# Substitutions in a nanobody designed against a Death-on-curing family protein

The target is a Death-on-curing family protein from the Terrabacteria group.

Target sequence: MEFPTLSDVLSIHRLIVAETGGQSGLRDQGLLESALKAAENRHYYEEADVIACAATYAYHLCMAHAFIDGNKRVAAAVSETFLLINGWQLRMENVALVDMFLKIADGALLRDAIEEAFRHHAVAIGG

Starting nanobody, numbered sequentially along the chain: EVQLVESGGGLVQAGGSLRLSCVASGINFEVYFMAWYRQPPGNERDWVATILNDKIKYADSVKGRFTVSRDNAKNTLYLQMNSLEPEDTATYYCWDTVFMIWGQGTLVTVSS

Co-folded model of the target and the binder:
């Protein structure tokens, strides 16, 4: 299983704020590292599969508020990139994906529900 | 506004080669987290290759025949396709994983 590095996530954030015009800046690197570790630890200790790890990224990156701006967008982009490099395509309309991440940020959609949504919409690739 | 435009498609004989280009345009766009997909006639889009910063992965069906590269100075992603087979006939799309956008596609037809 391929995990994004801290450097990968910082690059994704830079691209997002360059496009959106939001304020760049990492508020707390420790919160970011903890969010990234959450998914890796689930794989290592709980034998979580790619889909479960992707949901863990989505939840923890969205809720960590590690960046000044772009936390929801980073969470979505990291989840999509992680799924793709690990053999899954997320087949959700962009409007539905945006709505899902708004619900995550509001506390209305929790990790198990995110995982179920990803399992429903993710399609295996590379066959 | 970010846009992706593919080019380089065409008709080629089996065993031939083509190089596809995906030019990204928009304010401060970079081709770091990209993928190539293809859609054979009458079928769904299939993953071909992913470039995630310095990591590159290929579908088993194209491994050893296709090569992904990029030129960040030109905001261009390339797909070099060698030893083409009729089964490679498809519309080829580039995808940006960060902005979740598709290009318009470029048609590749491989005749036997």
């Amino acid at each position: 299983m391929e995990f994004p590095t801290l450097s990968d996530v910082l690059s994704i954030h830079r691209l997002i704020v360059a496009e959106t015009g939001g304020q760049s800046g990492l508020r707390d690197q420790g919160l970011l590292e903890s969010a990234l570790k959450a998914a890796e630890n689930r794989h290592y200790y709980e034998e979580a599969d790619v889909i479960a790890c992707a949901a863990t990224y989505a939840y923890h990156l969205c809720m960590a508020h590690a960046f000044i701006d772009g936390n929801k967008r980073v969470a979505a982009a990291v989840s999509e990139t992680f799924l793709l490099i690990n053999g899954w395509q997320l087949r959700m309309e962009n409007v539905a994906l945006v709505d899902m991440f708004l619900k995550i940020a509001d506390g209305a959609l929790l990790r198990d529900a995110i995982e179920e949504a990803f399992r429903h919409h993710a399609v295996a690739i590379g066959g | 506004e970010v846009q992706l435009v593919e080019s380089g498609g065409g008709l080629v004989q089996a065993g031939g080669s083509l190089r596809l280009s995906c030019v990204a345009s928009g304010i401060n766009f970079e081709v770091y987290f990209m993928a190539w997909y293809r859609q054979p006639p009458g079928n769904e889009r299939d993953w071909v290759a992913t470039i995630l910063n310095d990591k590159i992965k290929y579908a088993d069906s194209v491994k050893g025949r296709f090569t992904v590269s990029r030129d960040n100075a030109k905001n261009t992603l390339y797909l070099q396709m060698n030893s083409l087979e009729p089964e490679d006939t498809a519309t080829y799309y580039c995808w940006d994983t960060v902005f979740m956008i598709w290009g318009q596609g470029t048609l590749v037809t491989v005749s036997s």

All structures and outcomes are computed predictions, with no laboratory measurement behind them.

## 1. Asn53Gln

Asn53Gln leaves predicted binding unchanged from the starting design, which remains the reference. In CDR2, either amide donates a hydrogen bond to target Asp8, so the site appears to accommodate the extra methylene.

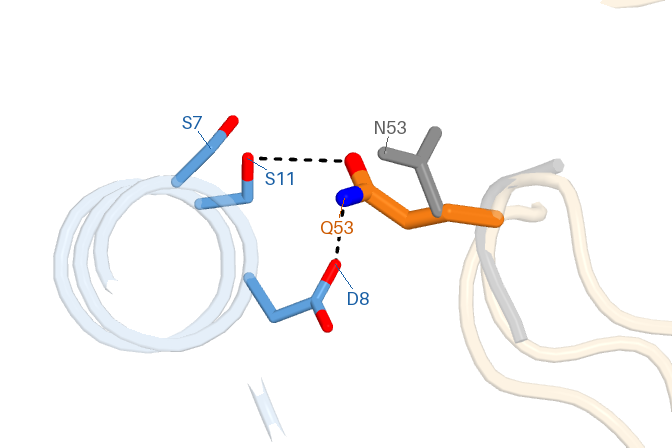
Asn53Gln beside target Ser7, Asp8 and Ser11, with the old side chain gray, the new one orange and target residues blue. Only one of the repeated predictions is pictured each time, with dashes for its possible hydrogen bonds; some don't hold up in repeat predictions, and the text doesn't count them.

## 2. Glu30Tyr + Lys55Pro + Lys57Pro + Thr97Leu

Predicted affinity decreases sharply with Glu30Tyr + Lys55Pro + Lys57Pro + Thr97Leu, and the mutant is dropped. In the reference, binder Glu30 and Lys55 form salt bridges with target Arg14 and Glu2, respectively, and binder Lys57 hydrogen-bonds to the backbone of target Ile85. The mutant cannot be placed reliably on the target. Lost charges and proline-induced distortion of CDR2 are plausible causes, but no substitution is isolated.

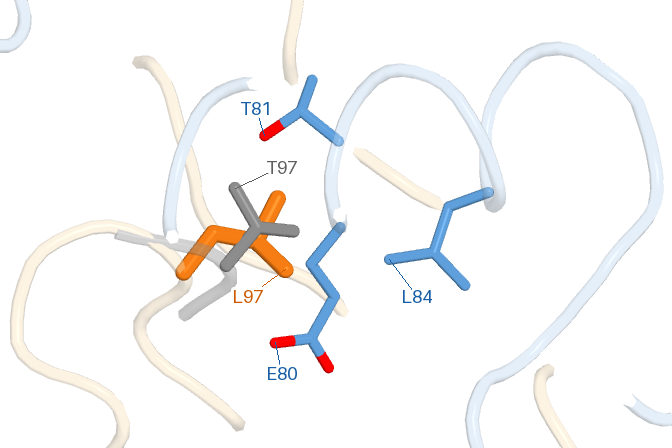
Thr97Leu with target Glu80, Thr81 and Leu84.

## 3. Phe33Met

Phe33Met has no clear effect on predicted binding and is not kept. In CDR1, the phenylalanine rests against target Ser11, Ile12 and Leu15, whereas methionine meets target Thr81 and Leu84. Binder Tyr32 gains a hydrogen bond to target Asp8 as binder Asn53 loses one, so gains and losses may cancel.

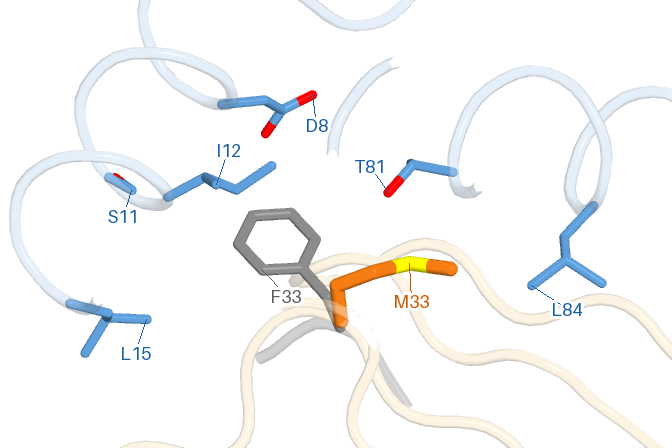
Phe33Met among target Ser11, Ile12, Leu15, Thr81 and Leu84.

## 4. Met100Arg

With Met100Arg, predicted binding is greatly improved, and this mutant becomes the reference. The CDR3 methionine lies against target Ala76 and Leu97, its backbone hydrogen-bonded to target Asn94. Arginine keeps the Leu97 contact, forms a salt bridge with target Glu80, and hydrogen-bonds to target Asn94 and the backbone of target Met92. Its aliphatic stem probably stands in for methionine, while its guanidinium group engages an acidic, polar site.

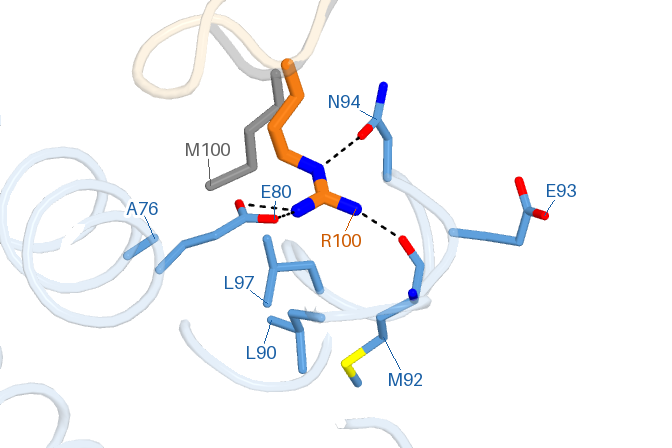
Met100Arg with target Ala76, Glu80, Met92, Asn94 and Leu97.

## 5. Leu52Tyr

The calculation is indifferent to Leu52Tyr, so the reference stands. Both CDR2 side chains contact target Thr81 and Ile85, and the larger ring also reaches target Pro4 and Asp8. The salt bridge to target Glu2 passes from binder Lys57 to Lys55. Covering more surface here brings no evident benefit.

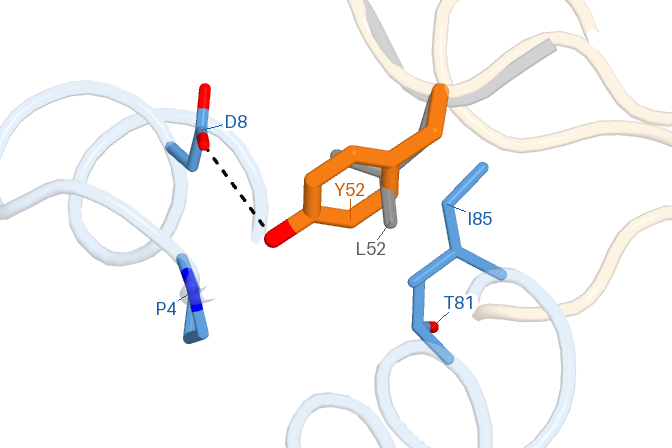
Leu52Tyr near target Pro4, Asp8, Thr81 and Ile85.

## 6. Val31Pro

Predicted affinity increases with Val31Pro, which joins Arg100 in the reference. Neither residue at this CDR1 position has a consistent contact with the target. Elsewhere, binder Lys55 gains a hydrogen bond to the backbone of target Phe3 and binder Arg100 settles against target Asn94, although binder Asp54 approaches the like-charged target Asp8. Proline restricts the backbone and may act indirectly by shaping the loop.

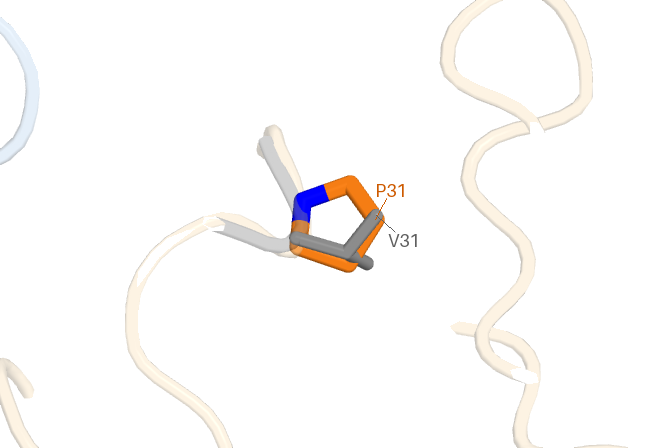
Val31Pro, with no target residue near enough to be drawn.

## 7. Glu30Gly + Thr50Leu + Asn53Thr + Arg100Lys

Glu30Gly + Thr50Leu + Asn53Thr + Arg100Lys is strongly disfavored by the calculation and is discarded. In the binder, Gly30 gives up contact with target Leu15, Leu50 adds contact with target Ile85, and Thr53 preserves the hydrogen bond to target Asp8. Lys100 touches target Glu80 and Asn94 without arginine's salt bridge or hydrogen bonds. Positive charge alone may be insufficient there, though the other substitutions could contribute.

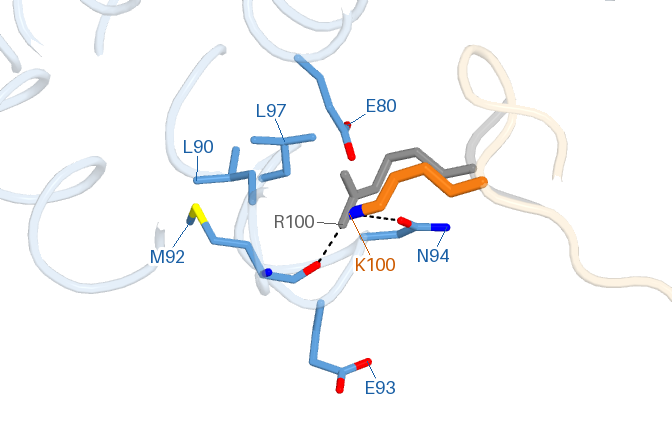
Arg100Lys with target Glu80, Met92, Asn94 and Leu97.

## 8. Thr97Val

Predicted binding is unchanged by Thr97Val, and threonine stays. This CDR3 residue contacts target Glu80 and Thr81, of which the similarly shaped valine retains only Glu80. The hydroxyl group seems to contribute little.

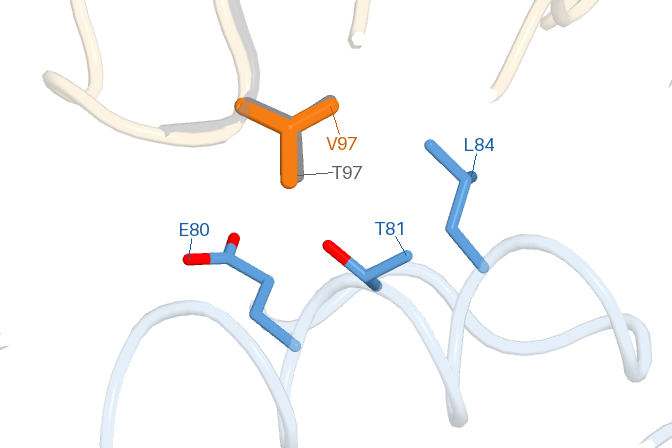
Thr97Val beside target Glu80, Thr81 and Leu84.

## 9. Asn53Gln

Asn53Gln, now made alongside Pro31 and Arg100, is again neutral in the calculation and is not adopted. Glutamine keeps the hydrogen bond to target Asp8 and adds one to target Ser11. Such bonds often compete with water, which may explain why the addition counts for little.

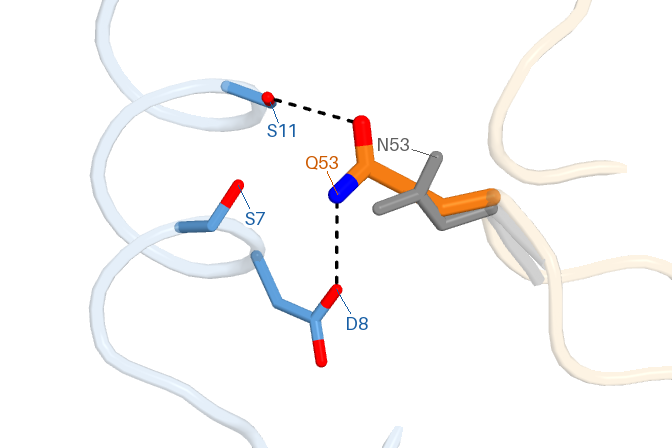
Asn53Gln with target Ser7, Asp8 and Ser11.

## 10. Phe29Ala + Leu52Ala + Asn53Gln + Phe99Leu

Phe29Ala + Leu52Ala + Asn53Gln + Phe99Leu improves predicted binding, and all four substitutions enter the reference. Binder Ala29 sits against target Arg14 and Leu15, where phenylalanine had no lasting contact, and binder Gln53 again reaches target Ser11. Ala52 retains target Ile85 but loses Thr81, while Leu99 retains target Leu15 and Glu19 but loses Ile16.

Binder Val2 and Asn28 now engage target Glu19, and binder Ile27 meets target Leu15. Smaller side chains may let CDR1 settle onto this helix, but this mutant alone cannot apportion the credit.

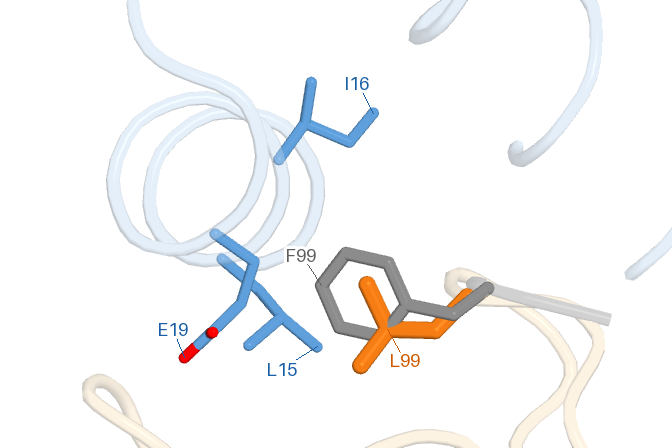
Phe99Leu against target Leu15, Ile16 and Glu19.

## 11. Glu30Arg + Lys57Arg + Asp96Arg + Leu99Ile

A large decrease in predicted affinity follows Glu30Arg + Lys57Arg + Asp96Arg + Leu99Ile, and the reference is retained. Binder positions 30 and 57 lose their salt bridges to target Arg14 and Glu2. Binder Ile99 and Ile27 no longer reach target Leu15, and binder Asn28 loses its hydrogen bonds to target Glu19. Arg96 pairs with that glutamate instead, and Arg57 bonds to the target backbone at Ile85, Gly126 and Gly127, but these gains apparently do not compensate.

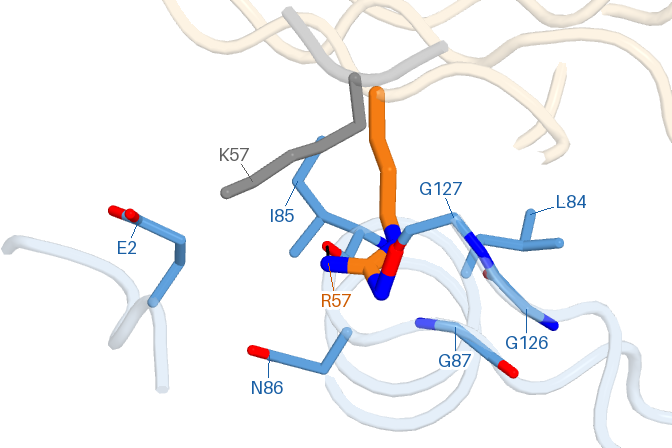
Lys57Arg with target Glu2, Ile85, Gly126 and Gly127.

## 12. Arg100Gln

Arg100Gln greatly reduces predicted binding and is rejected. Glutamine offers a hydrogen bond to target Glu80 in place of the salt bridge, and the contacts with target Met92, Asn94 and Leu97 disappear. This single substitution isolates position 100 and suggests that a shorter, neutral side chain cannot span the site.

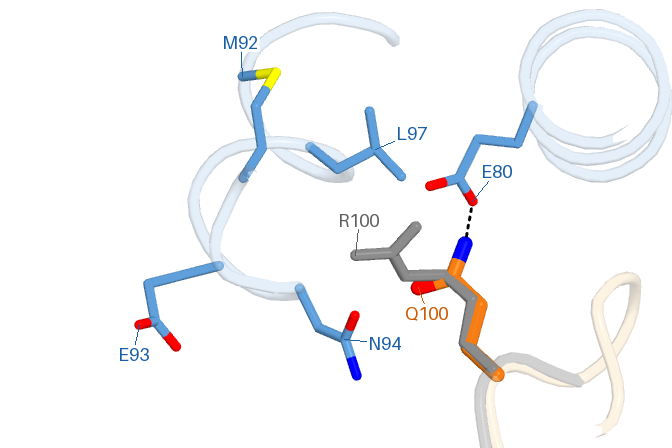
Arg100Gln near target Glu80, Met92, Asn94 and Leu97.

## 13. Phe33Tyr

Predicted affinity holds steady with Phe33Tyr, which is not carried forward. The ring keeps its contacts with target Asp8, Ser11, Ile12 and Thr81, and tyrosine adds a hydrogen bond to Asp8. Together with Phe33Met, this suggests tolerance for several large, mostly nonpolar side chains.

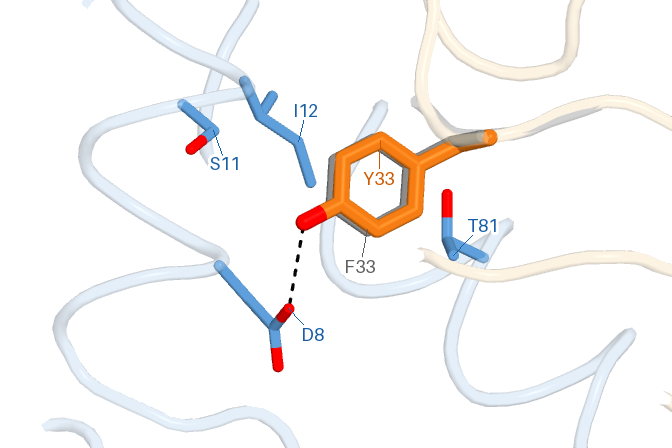
Phe33Tyr among target Asp8, Ser11, Ile12 and Thr81.

## 14. Ala52Leu

The reversion Ala52Leu reduces predicted binding, so alanine stays. Leucine regains target Thr81 alongside Ile85, yet binder Ile27 and Asn28 lose their hold on target Leu15 and Glu19. Alanine therefore matters in this background, perhaps because bulk at position 52 shifts how CDR1 sits. The earlier tie between leucine and tyrosine, both bulky, is compatible with that reading.

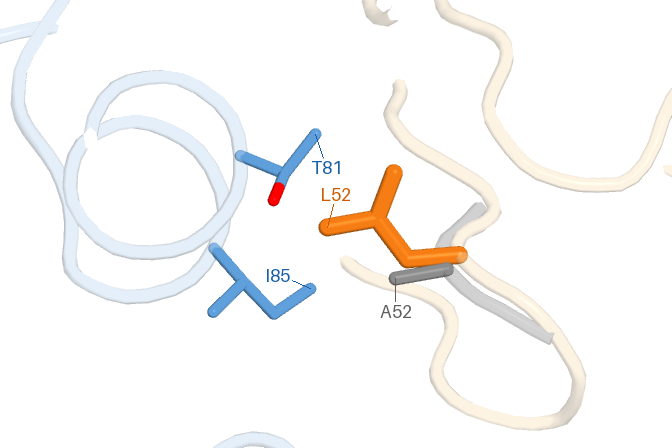
Ala52Leu beside target Thr81 and Ile85.

## 15. Ala59Ile

Ala59Ile makes no appreciable difference to predicted binding, leaving the reference in place. This CDR2 alanine only grazes target Gly126 and Gly127, and isoleucine only grazes Gly126. The target's C-terminal tail probably offers little for a larger hydrophobic group to grip.

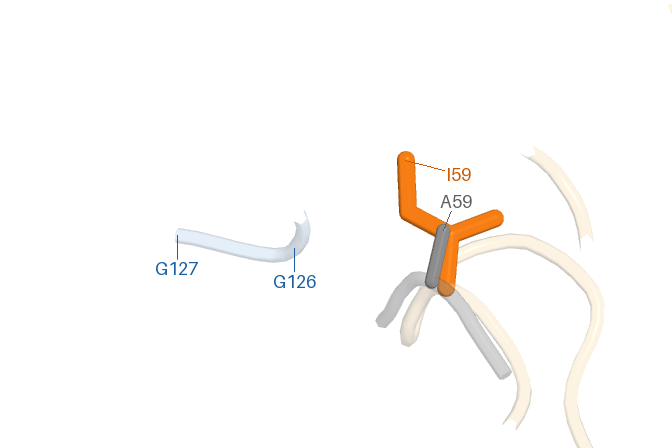
Ala59Ile near target Gly126 and Gly127.

## 16. Ala29Tyr + Gln53Lys + Ile56Lys + Arg100Met

The calculation heavily disfavors Ala29Tyr + Gln53Lys + Ile56Lys + Arg100Met, and none is kept. In the binder, Tyr29 loses target Arg14, Lys53 forms a salt bridge with target Asp8, and Lys56 finds no stable partner. Met100 resumes its original contacts, forfeiting the salt bridge to target Glu80. That loss fits the single substitutions at position 100, although binder Ile27 and Asn28 also lose contacts and may share responsibility.

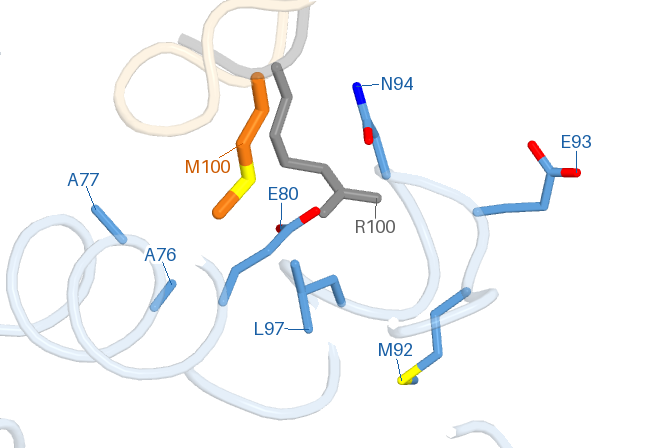
Arg100Met with target Ala76, Glu80, Met92, Asn94 and Leu97.

## 17. Trp95Lys

With Trp95Lys, predicted affinity decreases steeply, and tryptophan is retained. Either CDR3 residue merely brushes target Glu80, so direct contacts do not explain the result. Binder Ile27 and Asn28 again lose interactions with target Leu15 and Glu19. The tryptophan may support the nanobody's own loops in a way that a flexible, charged lysine cannot.

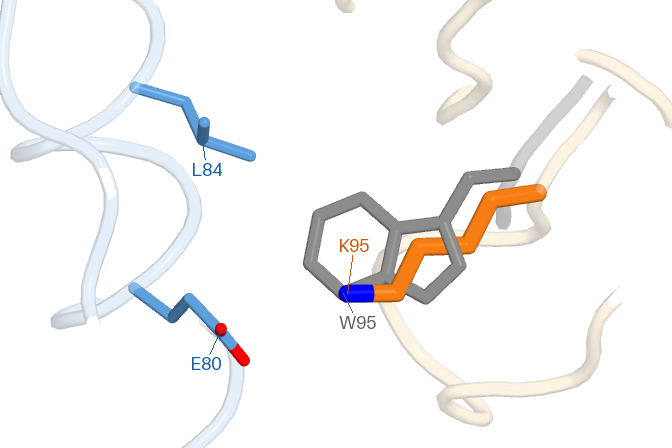
Trp95Lys near target Glu80 and Leu84.

## 18. Gly26Ser + Thr50Arg + Ala59Arg + Arg100Gly

For Gly26Ser + Thr50Arg + Ala59Arg + Arg100Gly, predicted binding is much reduced, and the reference stands. Binder Ser26 and Arg59 have little or no target contact, while Arg50 adds hydrogen bonds to the backbone of target Leu84 and Ile85. Gly100 has no side chain to replace arginine's network around target Glu80. This is a likely cause, though it is not isolated here.

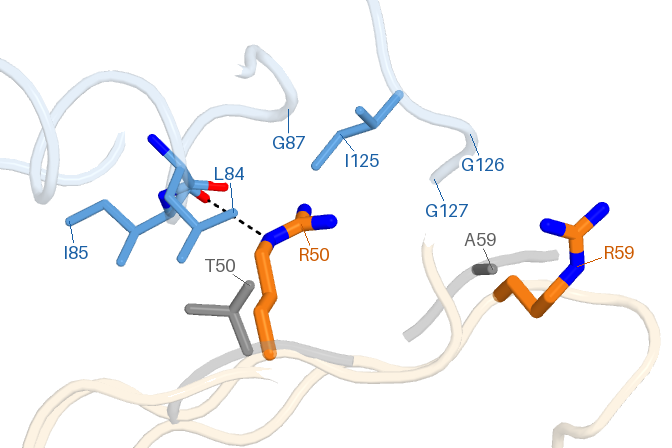
Thr50Arg + Ala59Arg with target Leu84, Ile85, Gly126 and Gly127.

## What the predictions favor for this target

The best design is mutant 10, whose predicted binding is far better than that of the starting nanobody and whose interface is modelled with confidence. It carries Phe29Ala + Val31Pro + Leu52Ala + Asn53Gln + Phe99Leu + Met100Arg.

Final sequence: EVQLVESGGGLVQAGGSLRLSCVASGINAEPYFMAWYRQPPGNERDWVATIAQDKIKYADSVKGRFTVSRDNAKNTLYLQMNSLEPEDTATYYCWDTVLRIWGQGTLVTVSS

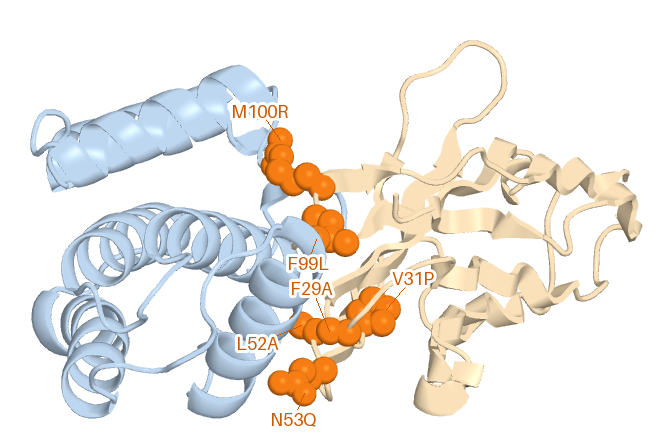
The final complex, with the target pale blue, the binder pale orange and side chains that differ from the start as orange spheres.

The predictions most clearly favor arginine at binder position 100, where it links target Glu80, Met92, Asn94 and Leu97. Nonpolar binder residues Phe33, Val98 and Leu99 cover the helical patch of target Ile12, Leu15 and Ile16. Around them, binder Glu30, Glu44, Lys55 and Lys57 complement the charges of target Arg14, Arg91, Asp8 and Glu2, respectively, although none of these pairs is tested alone.

The calculation also favors a small alanine at binder position 52, proline at 31 and tryptophan at 95, the last two with little or no target contact. Several disfavored mutants lose the contacts of binder Ile27 and Asn28 with target Leu15 and Glu19, so that CDR1 arrangement appears worth preserving. Binder positions 33, 53, 59 and 97 tolerate the single substitutions tried.

The predictions argue against replacing binder Arg100, restoring bulk at 52 or placing lysine at 95. Less certainly, they argue against prolines at 55 and 57 and against breaking the peripheral salt bridges. An added hydrogen bond or a broader contact is not enough by itself to raise predicted affinity.